# Side-chain swaps in a minibinder for a MaoC-like protein

The target was a MaoC-like domain-containing protein from Planctomycetia.

Target sequence: MEISTTESTQVRRLFLEDLQVGDHWLSDEREITAEDVADFALLTGDHDPLHEDGGMASPFGEPIAHGLLGLSVLAGLSSSRPAIATLALVGISDWQFDSPVFFGDVVCVRTEVREVQPHGRRAGRVTWTRELINQHGRVVQRGQFITLVSARSRIRRDAKHETASPRSLPAR

Starting binder sequence: MRKLFSEKEYEKALKALEKKVKKYGLNPDEDEVEIEFPDEKGKRVFVYAKNPSTAEKMLERFKR

Every structure and outcome here was computed rather than measured, so each verdict reflects a predicted interface and no laboratory test.

Trial 1. With F46->P in its second strand, the design was expected to be a weaker binder than the start, which remained the incumbent. F46 had rested against target D23 and W25 while its backbone hydrogen-bonded to those of H24 and L26. The variant could not be placed reliably on the target. Proline lacks a backbone NH and fits poorly in strands, so it probably disrupted that pairing.

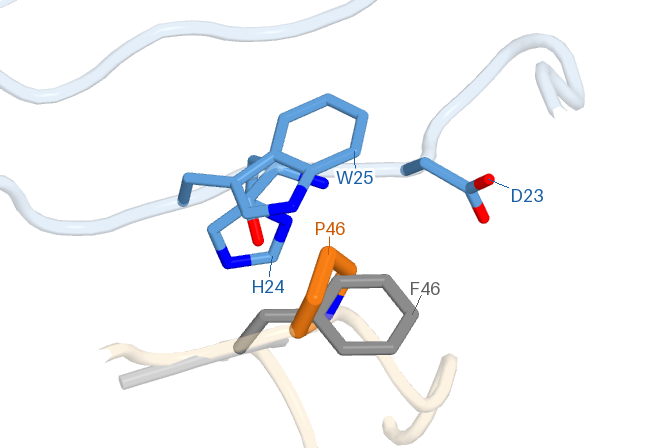
F46->P is shown with the old side chain in gray, the new one in orange, and target D23, H24 and W25 in blue. These views use one predicted model apiece and draw its polar contacts as dashes; some don't hold up in repeat predictions, and the text doesn't count them.

Trial 2. K43->M in the second strand and R61->F in the second helix together gave a much weaker predicted binder. Binder K43 had touched target G22 and formed a salt bridge with E112, while binder R61 had paired with target E29. Neither nonpolar replacement could form such a bridge, and no dependable pose emerged. The two swaps' effects could not be separated.

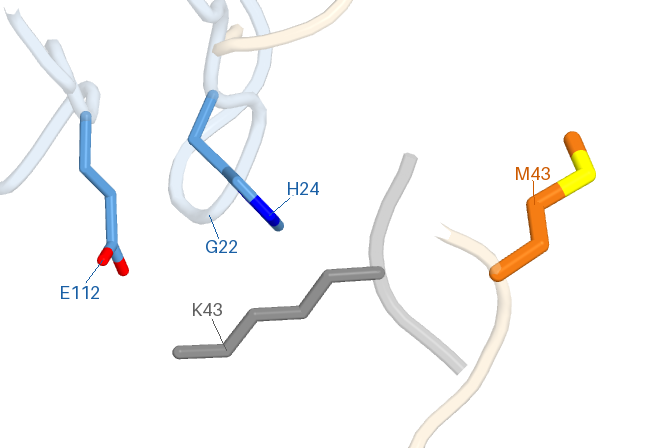
K43->M is shown beside target G22, H24 and E112.

Trial 3. The second-strand swap R44->I was expected to make a far weaker binder. Arginine had lain against target Q20 and D23, with a salt bridge to D23 and a backbone hydrogen bond to H24. Isoleucine left the binder's placement uncertain. It generally suits strands, so the likelier problem was losing a long, charged side chain beside an aspartate.

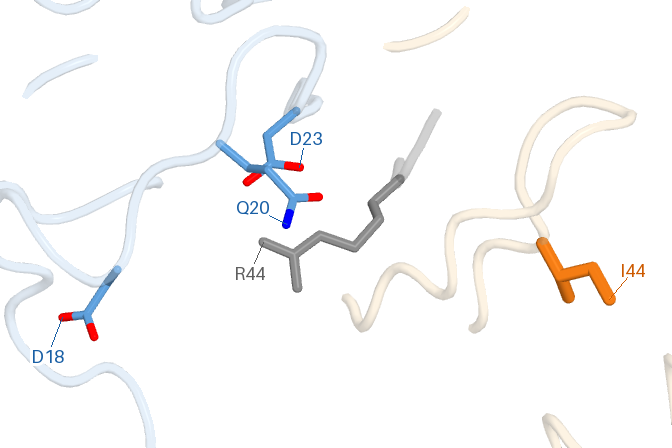
R44->I appears with target D18, Q20 and D23.

Trial 4. R61->K, in the second helix, produced what was expected to be a stronger binder, and this became the incumbent. Lysine kept the positive charge and made the same salt bridge to target E29 as arginine had. The contacts did not explain the gain.

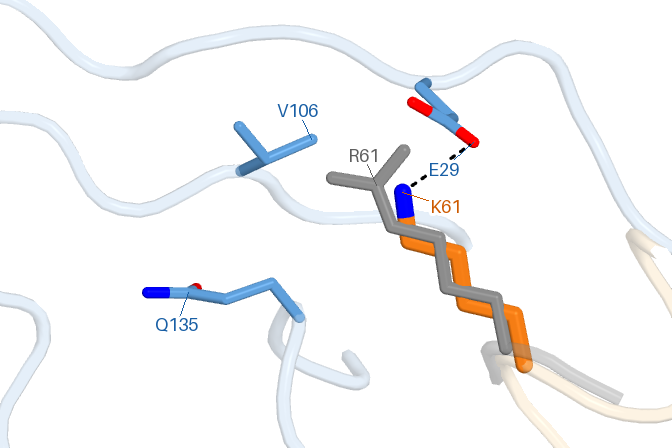
Target E29, V106 and Q135 are drawn around R61->K.

Trial 5. Combining R44->K with K61->R led to a weaker expected binder, with no trustworthy pose. In the incumbent, R44 had hydrogen-bonded to the backbone of target D18 as well as bridging to D23, and lysine's single amino group may have struggled to do both. However, the other swap undid the preceding gain, so position 44 could not be blamed alone.

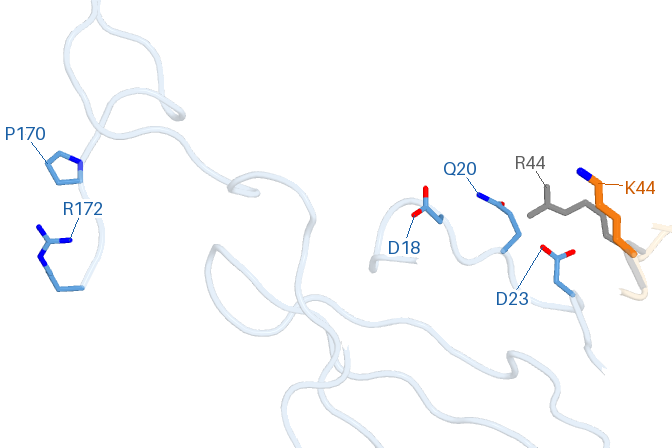
R44->K is shown among target D18, Q20, D23, P170 and R172.

Trial 6. A much weaker binder was predicted for K61->A. Lysine had formed a salt bridge with target E29, whereas the alanine variant had no reliable placement. Because alanine is comfortable in helices, the result suggested that the missing charge and reach mattered more than any effect on the fold.

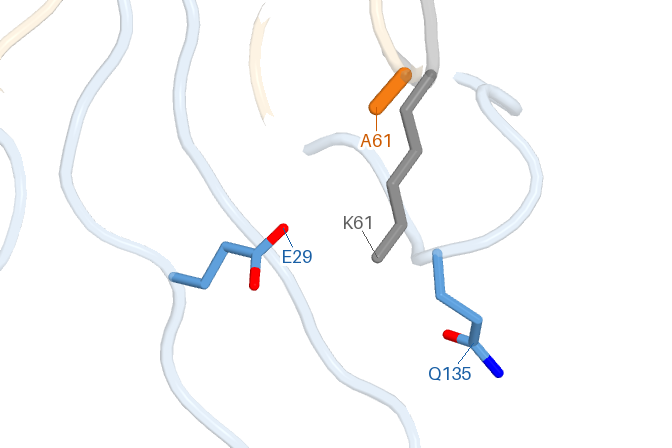
K61->A appears beside target E29 and Q135.

Trial 7. After E34->D in the first strand, the design was expected to be a far stronger binder and took over as the incumbent. Glutamate had hydrogen-bonded to target W25, but aspartate, one carbon shorter, made no consistent contact in this model. The binder shifted, bringing its R2 into a salt bridge with target E131, though also near the like-charged R110. Binder E32 left the like-charged target D28, while binder D39 and R44 lost touch with target H24 and Q20, respectively. The benefit plausibly came from this repositioning.

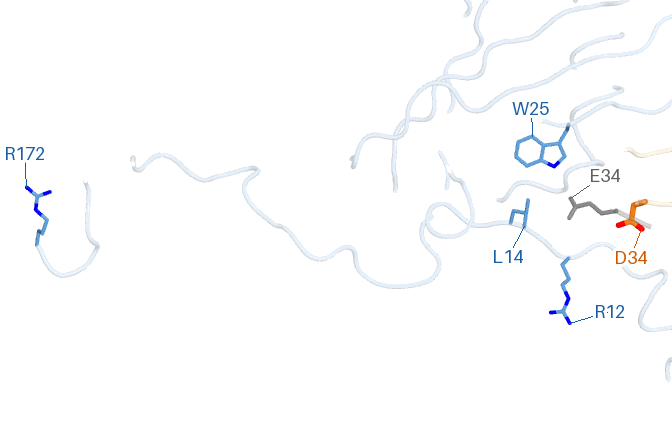
E34->D is shown with target R12, L14, W25 and R172.

Trial 8. R2->L, in the binder's N-terminal loop, was expected to yield a much weaker binder. Arginine had lain across target E131, I133 and V139, with a salt bridge to E131 and a backbone hydrogen bond to G137. Leucine held no lasting contact. Any relief from repulsion by target R110 was apparently too little to offset those losses.

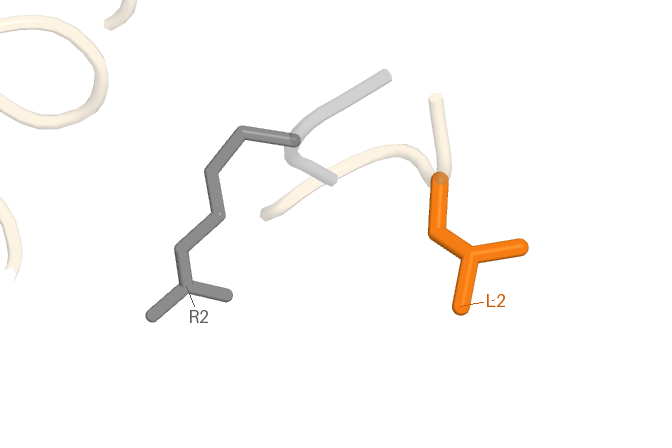
R2->L is shown with no target residue close enough to draw.

Trial 9. At the binder's N-terminus, M1->F resulted in a far weaker predicted binder. Methionine had leaned on target loop residues H136 and G137, and with phenylalanine the complex could not be modelled with confidence. A rigid ring may have fitted this loop less readily than a flexible chain.

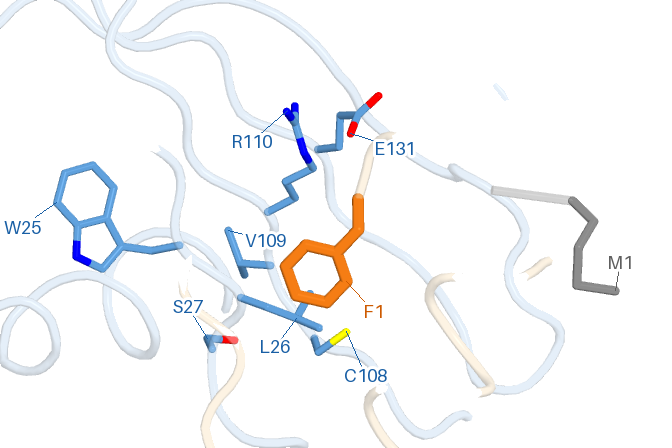
M1->F appears with target residues including W25, L26, C108, R110 and E131.

Trial 10. The design carrying K43->F was expected to be a much weaker binder than the incumbent. Lysine had touched target G22 and hydrogen-bonded to the backbone of V21. The variant's position was unresolved, leaving only the inference that a bulky nonpolar ring suited this stretch of target backbone poorly.

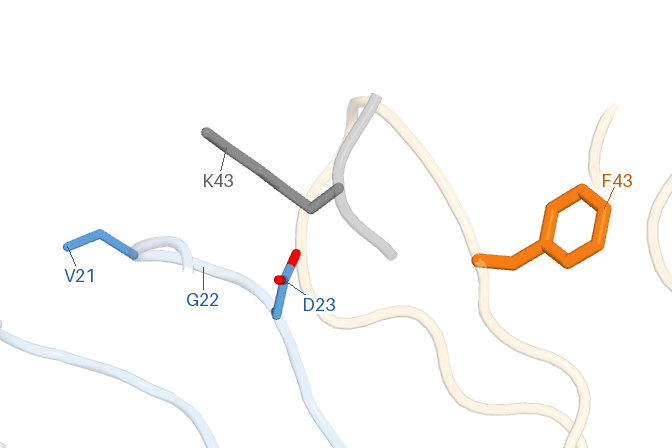
K43->F is drawn next to target V21, G22 and D23.

Trial 11. Two second-strand swaps, R44->G and Y48->K, gave a far weaker expected binder that lacked a credible pose. R44 had engaged target D18, D23 and H24, while Y48 had made backbone hydrogen bonds with target L26 and D28 and rested against R81. Glycine could have loosened the strand, and lysine could have been repelled by R81, but neither swap was tested alone.

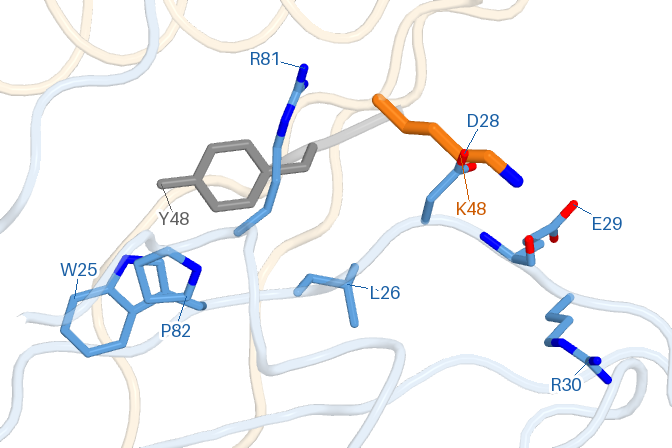
Y48->K is shown with target residues including W25, L26, D28 and R81.

Trial 12. K43->N and the second-helix swap K57->R were together expected to make a stronger binder, and both were carried into the new incumbent. Asparagine stayed against target G22 but gave up the hydrogen bond to V21. Binder K57 had lacked a regular partner, whereas R57 formed a salt bridge with target E29. Elsewhere, binder L26 met target S8, and binder E32 hydrogen-bonded to target T9. The added bridge was a plausible contributor, although the credit belonged to the pair.

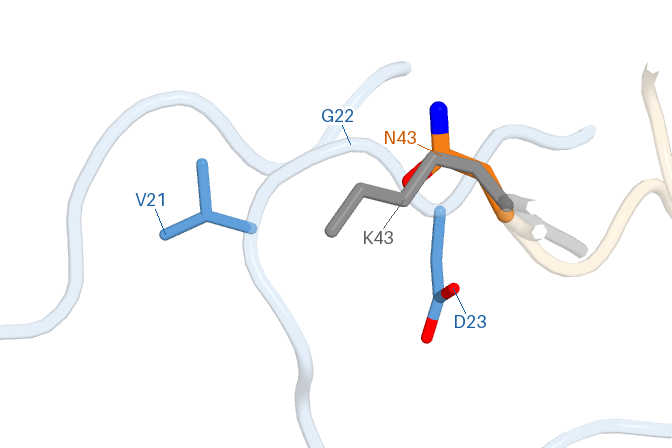
K43->N appears alongside target V21, G22 and D23.

Trial 13. For R44->H, the prediction was a weaker binder. Histidine preserved the backbone hydrogen bonds with target D23 and H24 and still touched D23, but lost the salt bridge and the hydrogen bond to D18. Contacts with target E7 and S8 also disappeared. New ones, including a bridge from binder E36 to target R12, seemingly failed to make up for a shorter, mostly neutral side chain.

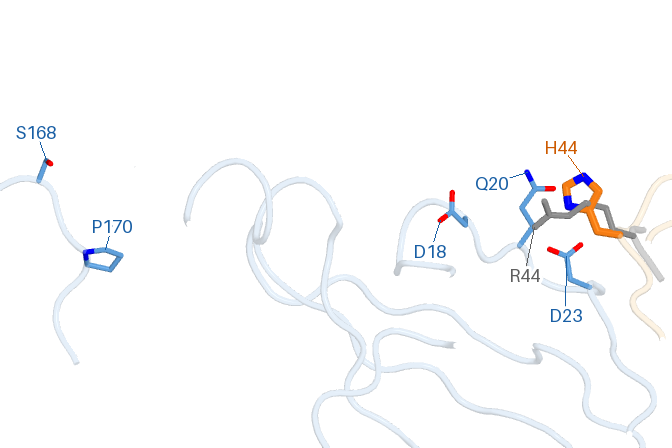
R44->H is shown with target D18, Q20, D23, S168 and P170.

Trial 14. In the second helix, F62->N was expected to leave a much weaker binder. The phenylalanine ring had covered a hydrophobic patch formed by target L26, C108 and I133, while asparagine only grazed L26. Some contacts with target S8 and T9 were lost too. A small polar side chain was probably unable to bury the patch.

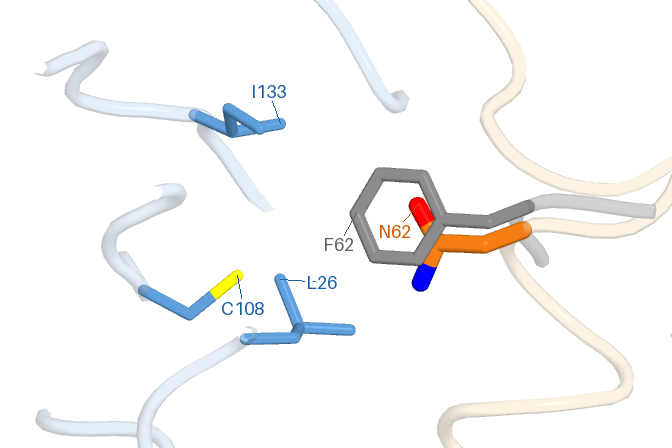
Target L26, C108 and I133 are drawn beside F62->N.

Trial 15. Pairing F46->M in the second strand with M58->I in the second helix gave a weaker predicted binder. M46 retained the contact with target W25 and the backbone pairing, and I58 still touched target L26 and E29. Binder K20, Y24 and L26, however, lost contacts with target S8. Altered side-chain shapes may have changed how the binder sat, though which swap mattered was unclear.

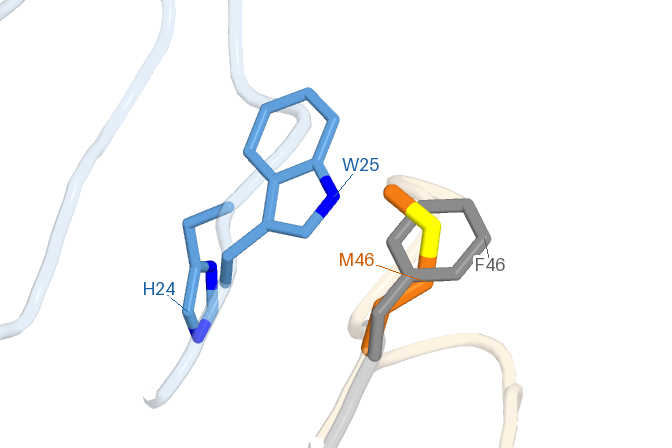
F46->M appears with target H24 and W25.

Trial 16. With the loop swaps R2->Y and K50->L, the design was expected to be a far weaker binder. Tyrosine kept arginine's packing partners and added target R110 and G137, but replaced the E131 salt bridge with a hydrogen bond. Leucine still touched target D28, without the backbone hydrogen bond that K50 had made to it. From this trial alone, either loss could have been responsible.

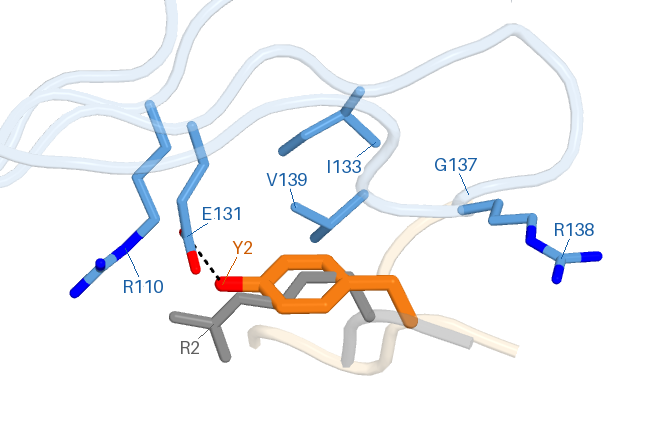
R2->Y is shown among target R110, E131, I133, G137, R138 and V139.

Trial 17. On its own, R2->Y also gave a far weaker expected binder, so a large drop did not require the swap at position 50. Tyrosine lay against target R110, E131, I133 and V139 and kept the backbone bond to G137, but again offered E131 a hydrogen bond in place of a salt bridge. Together with the leucine result, this suggested that packing could not substitute for positive charge here.

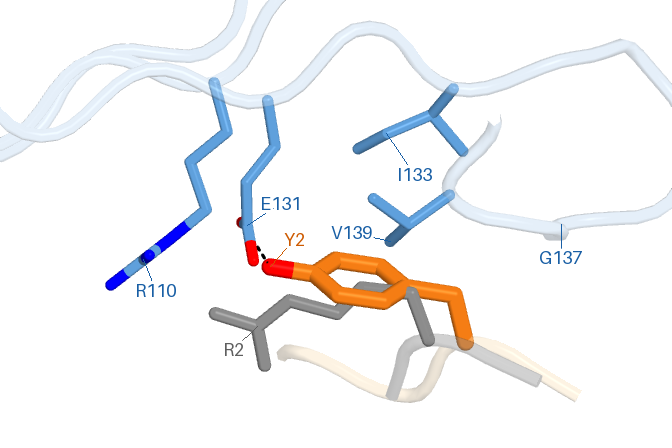
R2->Y is drawn with target R110, E131, I133, G137 and V139.

Trial 18. G42->V, in the second strand, was expected to produce a much weaker binder. Glycine had made no persistent target contact, yet the valine variant could not be positioned reliably, so the contacts offered no explanation. Glycine may have allowed a backbone shape or a tight fit that a branched side chain could not.

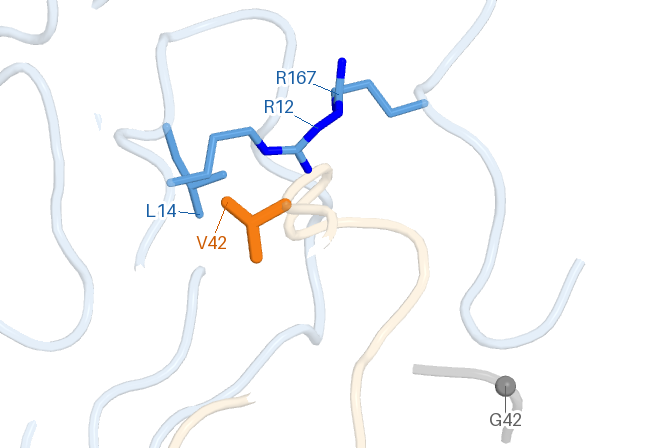
G42->V appears with target R12, L14 and R167.

Trial 19. K61->R left predicted binding about the same, and the incumbent kept its lysine. Both residues formed the salt bridge with target E29. Arginine traded a hydrogen bond to the backbone of target N134 for one to Q135, while binder K50 gained a bridge to target D28 and binder E32 lost a hydrogen bond to target T9. Lysine's advantage in trial 4 therefore seemed to depend on the surrounding design.

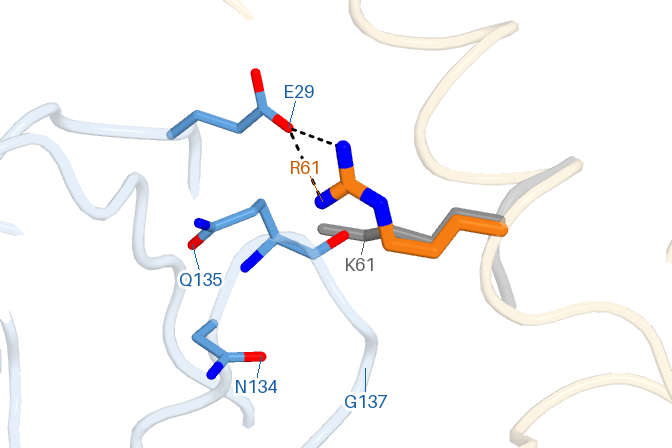
K61->R is shown beside target E29, N134, Q135 and G137.

The best design overall was the incumbent from trial 12, which carried E34->D, K43->N, K57->R and R61->K. It was expected to be a far stronger binder than the start, and its interface was predicted with confidence.

Final binder sequence: MRKLFSEKEYEKALKALEKKVKKYGLNPDEDEVDIEFPDEKGNRVFVYAKNPSTAERMLEKFKR

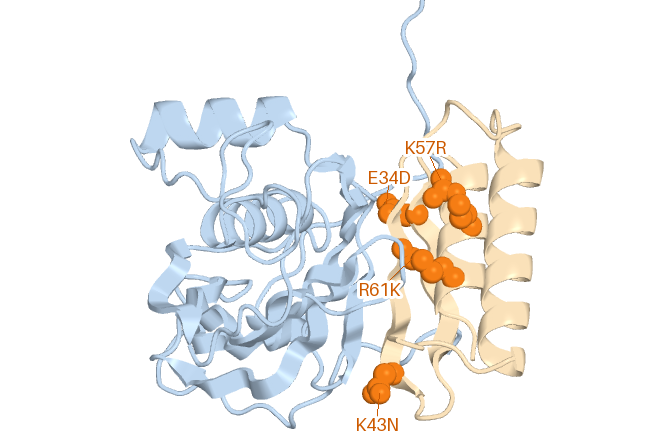
The whole final complex is shown with the target in pale blue, the binder in pale orange, and side chains that differ from the start as orange spheres.

Against this target, the predictions favored a binder strand whose backbone, at positions 44, 46 and 48, paired with target H24, L26 and D28. Aromatic side chains accompanied that pairing, with binder F46 on target W25 and binder Y48 on target R81. From the second helix, F62 supplied a large hydrophobic group for target L26, C108 and I133.

Around this core, the predictions favored long, positive side chains facing the target's acidic residues: arginine at binder position 2 for E131, arginine at 44 for D23, and lysine or arginine at 61 for E29. Binder R57 also reached E29, though its benefit was seen only together with N43. Aspartate was preferred to glutamate at binder position 34. It first coincided with a shift in pose, and in the final model it touched target T9 and formed a salt bridge with R81.

The changes to avoid, by these predictions, were removing the positive charge at binder positions 2, 44 or 61, putting proline in the pairing strand, and placing a small polar residue at 62. Phenylalanine at 1 or 43 and valine in place of G42 were also disfavored, even though those positions had only limited contact with the target, or none.